The target was FMN reductase.

Target sequence: MKNRCTLIQASSRSNGDTGIFSNKLRQHFDVNFVDLNALQIGQYDYEEKNRDDDFIPTISNIINISDTIILLTPIYWYTMSGLLKTFLDRFTDLLKNEISTGRKLRGMNLGYMSVSNDENLSYDFEMPVRMSAEYLGMKYLGHEHFSVNGGWVSELSIEKLKKYMDKLTI

Starting minibinder sequence: GAEERRALYRRGKSFQKAMYGNIGKLMAVSAMRRYLRDDEDEELDSLLSQLESMDPDDPEFDEILEKAEARLLAMD

Here is the predicted structure of the unmutated complex.
Amino acid sequence: MKNRCTLIQASSRSNGDTGIFSNKLRQHFDVNFVDLNALQIGQYDYEEKNRDDDFIPTISNIINISDTIILLTPIYWYTMSGLLKTFLDRFTDLLKNEISTGRKLRGMNLGYMSVSNDENLSYDFEMPVRMSAEYLGMKYLGHEHFSVNGGWVSELSIEKLKKYMDKLTI
Amino acid sequence: GAEERRALYRRGKSFQKAMYGNIGKLMAVSAMRRYLRDDEDEELDSLLSQLESMDPDDPEFDEILEKAEARLLAMD
Repeated sequence: MKNRCTLIQASSRSNGDTGIFSNKLRQHFDVNFVDLNALQIGQYDYEEKNRDDDFIPTISNIINISDTIILLTPIYWYTMSGLLKTFLDRFTDLLKNEISTGRKLRGMNLGYMSVSNDENLSYDFEMPVRMSAEYLGMKYLGHEHFSVNGGWVSELSIEKLKKYMDKLTI
Repeated sequence: GAEERRALYRRGKSFQKAMYGNIGKLMAVSAMRRYLRDDEDEELDSLLSQLESMDPDDPEFDEILEKAEARLLAMD
């Protein structure tokens, strides 16, 4: 069966190197696309002050039309963007006030992609997302890192992308 | 009021621009549903219910979405 995929771009710069990579990915693969920078998603709040923002409708609609979620982030200070971290922190709402929505994540695939000038990473970048996927009952697809230099995505990076996406049978 | 509904309409169009394909349309539907609380507007409720049960690739989806948006702007 076809695997319906949604790419979530978590960069504070919609047109930076992360955006260049996501545009290239979308040229090769038919995926849904969400730019988190265009959404009003506030920090997790114990008093639910952000309950009416974009988080719940975003994640609910993604779940409705997706079998796979891919998180795409630049590297800031050896980890994911603050934008992505804020989004993931809001998953707490899916464990408390929106349990029925959170349970729909079970069995979905979760991929993780990072972009920087570096070719390779020498540290465990993926651990927070890998362990989050396990806790949520999602199938973790692993992490892949892509180099974007001078606004250019190399043929080698495209080959790595195609290899990664082969796991999804897209 | 009317100004709030116009802002909601514009936000729905912003979603559709920022998100590729159907998810932006679904965000616009969700925004209208959340706005429609204990309101007795049966026409908008009916249109939203159709959209919520419908495949967004259905050729009629865009037409029904436009009707829902027009009704949102026309509500009292």

All structures here were computed rather than measured, so read every effect on binding as a prediction.

## Candidate 1: A18K

Going by the model, A18K likely enhanced binding. In the binder's first helix, A18 had only grazed the target's F33, D35 and A38, and the lysine likewise just brushed F33 and A38. Those contacts did not explain the gain. The candidate became the current lead.

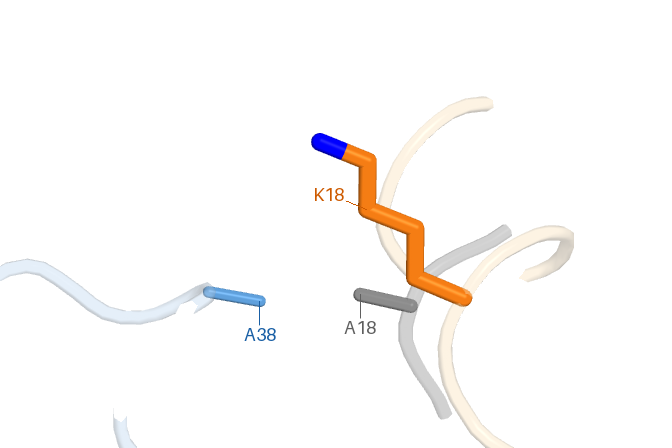
A18K beside target A38, with the old side chain in gray, the new one in orange and the target in blue. In every panel, a dashed line is a polar contact in that particular model; the text counts only contacts that most of the models share.

## Candidate 2: S30N

S30N was predicted to make the binder hold the target far less well. S30, in the binder's second helix, had hydrogen-bonded to target N61, whereas the variant had no reliable bound arrangement. Asparagine can also form hydrogen bonds, so its extra size or different geometry may have been the problem. Serine stayed.

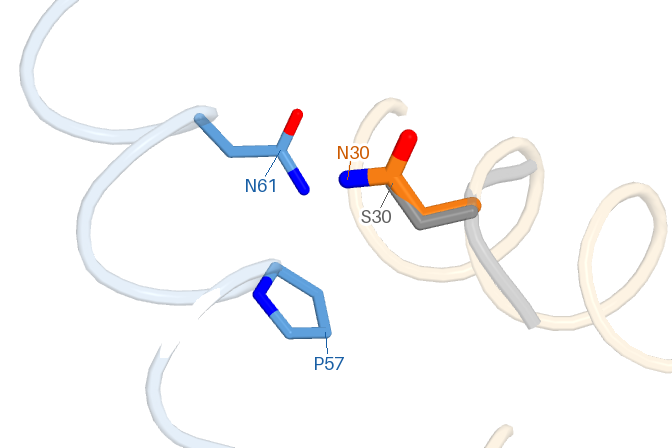
S30N laid onto the earlier design's pose, near target P57 and N61.

## Candidate 3: D57V

In the modeled complex, D57V was roughly neutral for affinity. The binder's loop residue D57 had made glancing contact with target N3, and valine found no consistent partner. Such a peripheral position probably contributed little with or without its charge. The replacement was not kept.

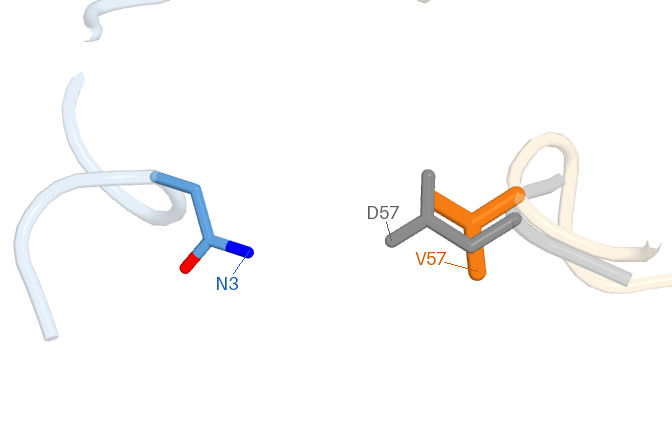
D57V shown with target N3.

## Candidate 4: R34F

Judged against the current lead, the computed effect of R34F was a large reduction in binding. From the binder's second helix, R34 had hydrogen-bonded to the backbone of target loop residues D52 and D53. A phenyl ring cannot donate such bonds, which may be why the variant could not be placed with confidence. Arginine was retained.

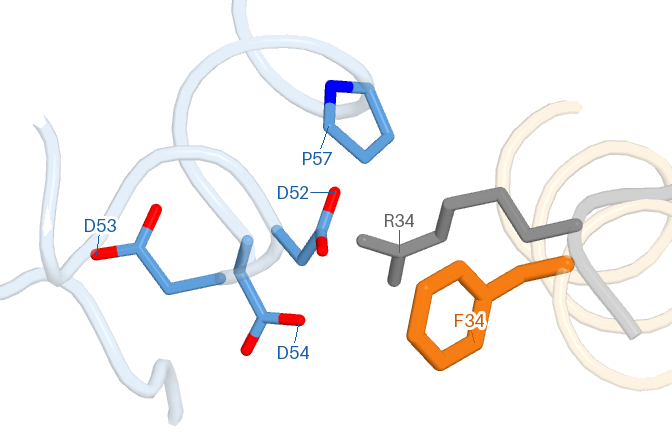
R34F overlaid on the earlier design's pose, with target D52, D53, D54 and P57.

## Candidate 5: K18Y

Given K18Y, the model expected greatly diminished binding. The binder's K18 had only skimmed target F33 and A38, yet with tyrosine the whole docking became uncertain. Losing such light contacts hardly explained that; perhaps a rigid ring fitted poorly where small alanine and flexible lysine had both been accommodated. The current lead stood.

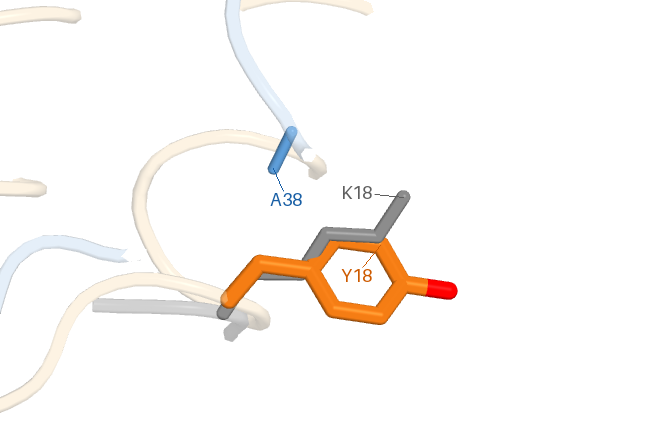
K18Y next to target A38.

## Candidate 6: I23A

Relative to the current lead, I23A seemed in the prediction to strongly disfavor complex formation. I23, on the binder's second helix, had nestled against target V34, N61, I62 and I65, bridging a strand and a helix. The alanine variant gave no convincing complex, plausibly because a methyl group could not cover this largely hydrophobic patch. Isoleucine stayed.

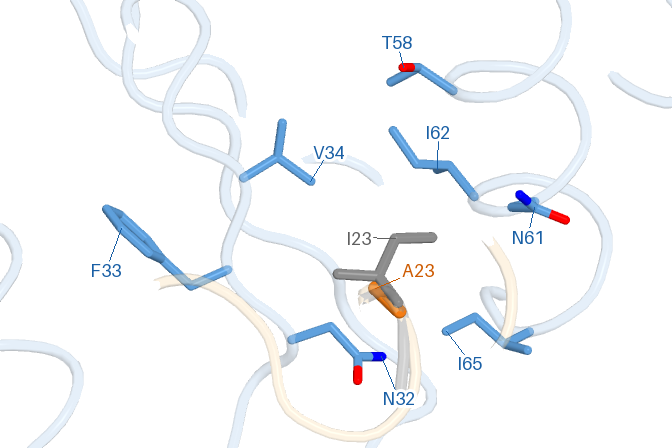
I23A laid onto the earlier design's pose, among target residues including V34, N61, I62 and I65.

## Candidate 7: Y20E

According to the model, Y20E likely strengthened binding. In the loop between the binder's first and second helices, Y20 had rested against target R26 and F33. Glutamate traded that packing for a salt bridge with R26. The opposite charges suited each other, though removing the bulky ring may have mattered as much. This became the current lead, carrying A18K and Y20E.

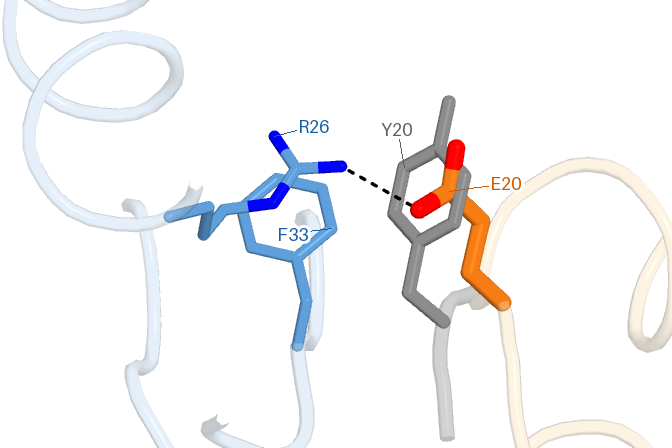
Y20E with target R26 and F33.

## Candidate 8: R11F

R11F made the design a much poorer binder in the prediction. R11, on the binder's first helix, had formed a salt bridge with target D54, and with phenylalanine no dependable binding mode emerged. The likely cost was offering a nonpolar ring to a carboxylate that had had a positive partner. The replacement was dropped.

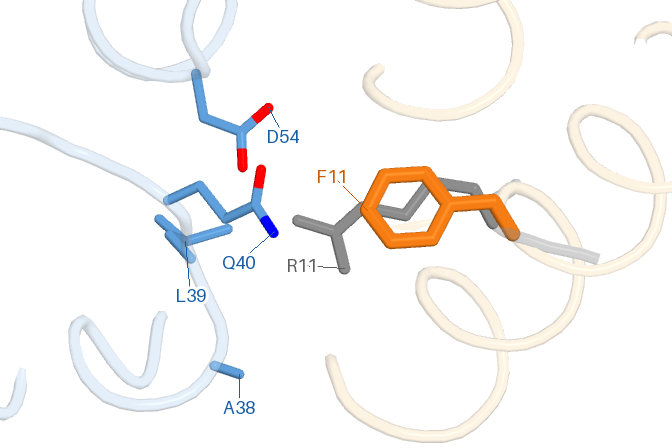
R11F near target A38, L39, Q40 and D54.

## Candidate 9: K18Y

Tried on the binder that now carried E20, K18Y was computed to be a strongly affinity-reducing change. Lysine's faint contacts with target F33 and A38 again gave way to an uncertain placement, suggesting that the trouble with tyrosine was not specific to the earlier loop sequence. K18 remained.

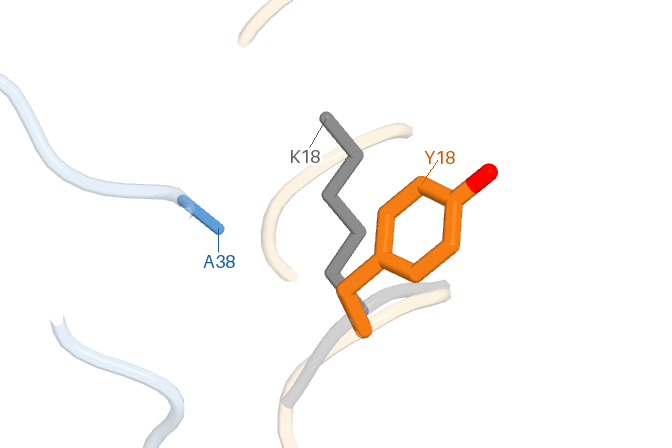
K18Y shown alongside target A38.

## Candidate 10: F15W

The predicted effect of F15W on binding, compared with the current lead, was an improvement. F15, in the binder's first helix, had leaned on target L39. Tryptophan preserved that contact and added a hydrogen bond to the backbone of target A38, while binder M27 gained packing against target D54. The indole probably helped by combining a broad hydrophobic face with an NH donor. W15 joined K18 and E20 in the current lead.

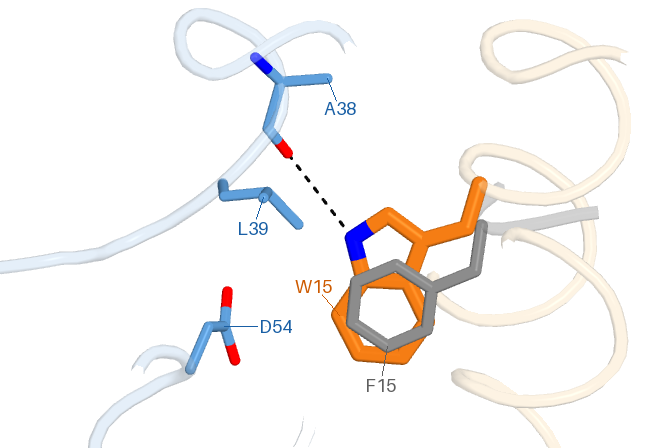
F15W with target A38, L39 and D54.

## Candidate 11: S30V

With S30V, binding was expected to be much weaker. The binder lost the hydroxyl that had hydrogen-bonded to target N61, and its position on the target became unclear. Valine's branched, nonpolar side chain could not replace that bond. Together with the asparagine result, this suggested a need for something both small and polar, and serine stayed.

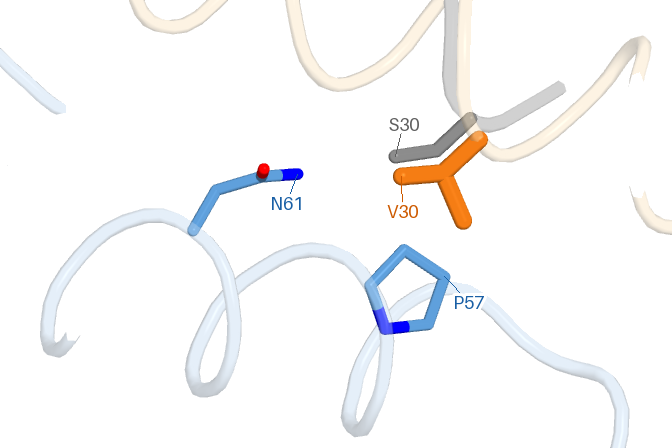
S30V beside target P57 and N61.

## Candidate 12: E20P

Compared with the current lead, E20P appeared to favor complex formation in the model. The binder's E20 had made a salt bridge with target R26 and a backbone-to-backbone hydrogen bond with target F33. Proline kept only a light touch on R26, while neighboring binder M19 gained packing against target D35.

The salt bridge was therefore apparently dispensable. Proline restricts the backbone and may have held the loop in a useful shape, although the contacts alone could not establish that. P20 was carried forward with W15 and K18.

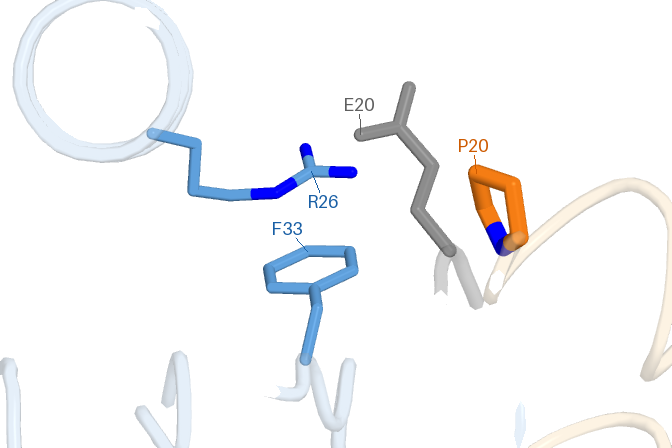
E20P with target R26 and F33.

## Candidate 13: L26G

The model indicated that L26G likely diminished binding by a wide margin. L26, in the binder's second helix, had lain against target N61 and I65, with a backbone hydrogen bond to N61. Glycine scarcely reached N61.

Contacts along the binder's first helix changed too. W15 left target A38 and L39 for D54 and P57, K18 lost its packing against target A38, and R11 gained a hydrogen bond to the backbone of target D52. Removing the side chain, and perhaps loosening the helix, seemed to have let the binder shift. Leucine was retained.

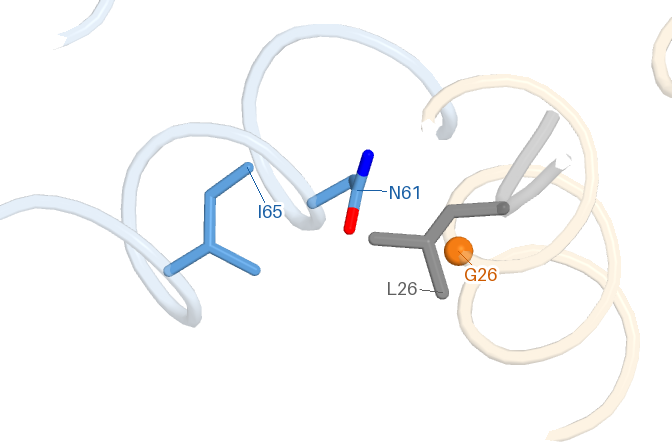
L26G near target N61 and I65.

## Candidate 14: S30V

Repeated with P20 in place, S30V was again predicted to make the design bind far worse. The hydrogen bond from binder S30 to target N61 was gone, and no trustworthy complex took shape. The altered loop evidently did not compensate, and the current lead was unchanged.

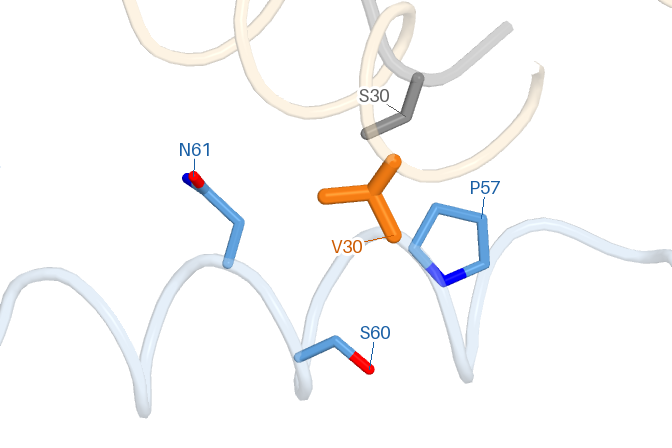
S30V with target P57, S60 and N61.

## Candidate 15: M19Y

For the modeled complex, M19Y was a change that sharply reduced affinity. The binder's loop residue M19 had fitted against target V34, D35 and L39, but the tyrosine variant found no well-defined placement. Flexible methionine could presumably follow that surface in a way that a wide, rigid ring could not. Methionine stayed.

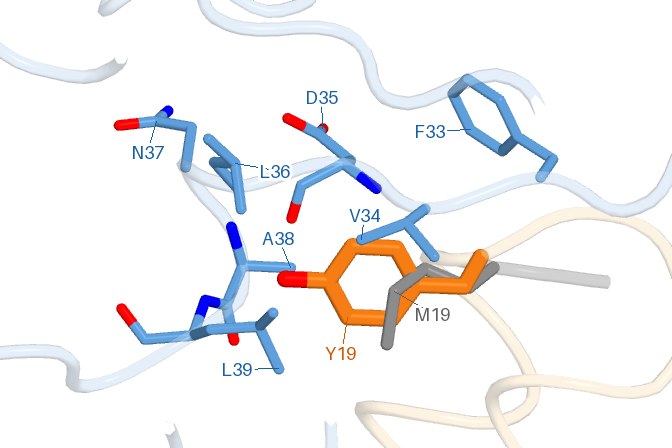
M19Y laid onto the earlier design's pose, along target residues F33 through L39.

## The best design and what the target wanted

Candidate 12, combining F15W, A18K and Y20P relative to the start, was the best overall. It was predicted to bind far better than the starting design, with a confidently modeled interface.

Final sequence: GAEERRALYRRGKSWQKKMPGNIGKLMAVSAMRRYLRDDEDEELDSLLSQLESMDPDDPEFDEILEKAEARLLAMD

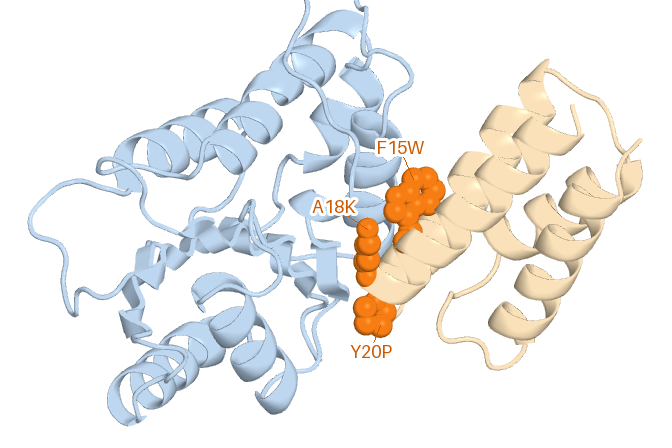
The whole final complex, with the target in pale blue, the binder in pale orange and side chains that differ from the start as orange spheres.

The predictions favored a hydrophobic center on the binder. M19 lay against target V34, D35 and L39; I23 against target F33, V34, I62 and I65; and L26 against target N61 and I65. Binder M27, which was never varied, covered target D54, P57 and T58. At binder position 15, tryptophan was preferred to phenylalanine, pairing contact with target L39 and a hydrogen bond to the A38 backbone.

Around that center, the predictions favored specific polar partners: binder R11 for target D54 and Q40, the small hydroxyl of binder S30 for target N61, and binder R34 for the target backbone at D52 and D53. Of the residues tried, lysine did best at binder position 18 and proline at 20, for reasons the contacts left open.

The binder changes to avoid, by these predictions, were swapping either of those arginines for phenylalanine, trimming away the bulk of I23 or L26, enlarging S30, and placing tyrosine at 18 or 19.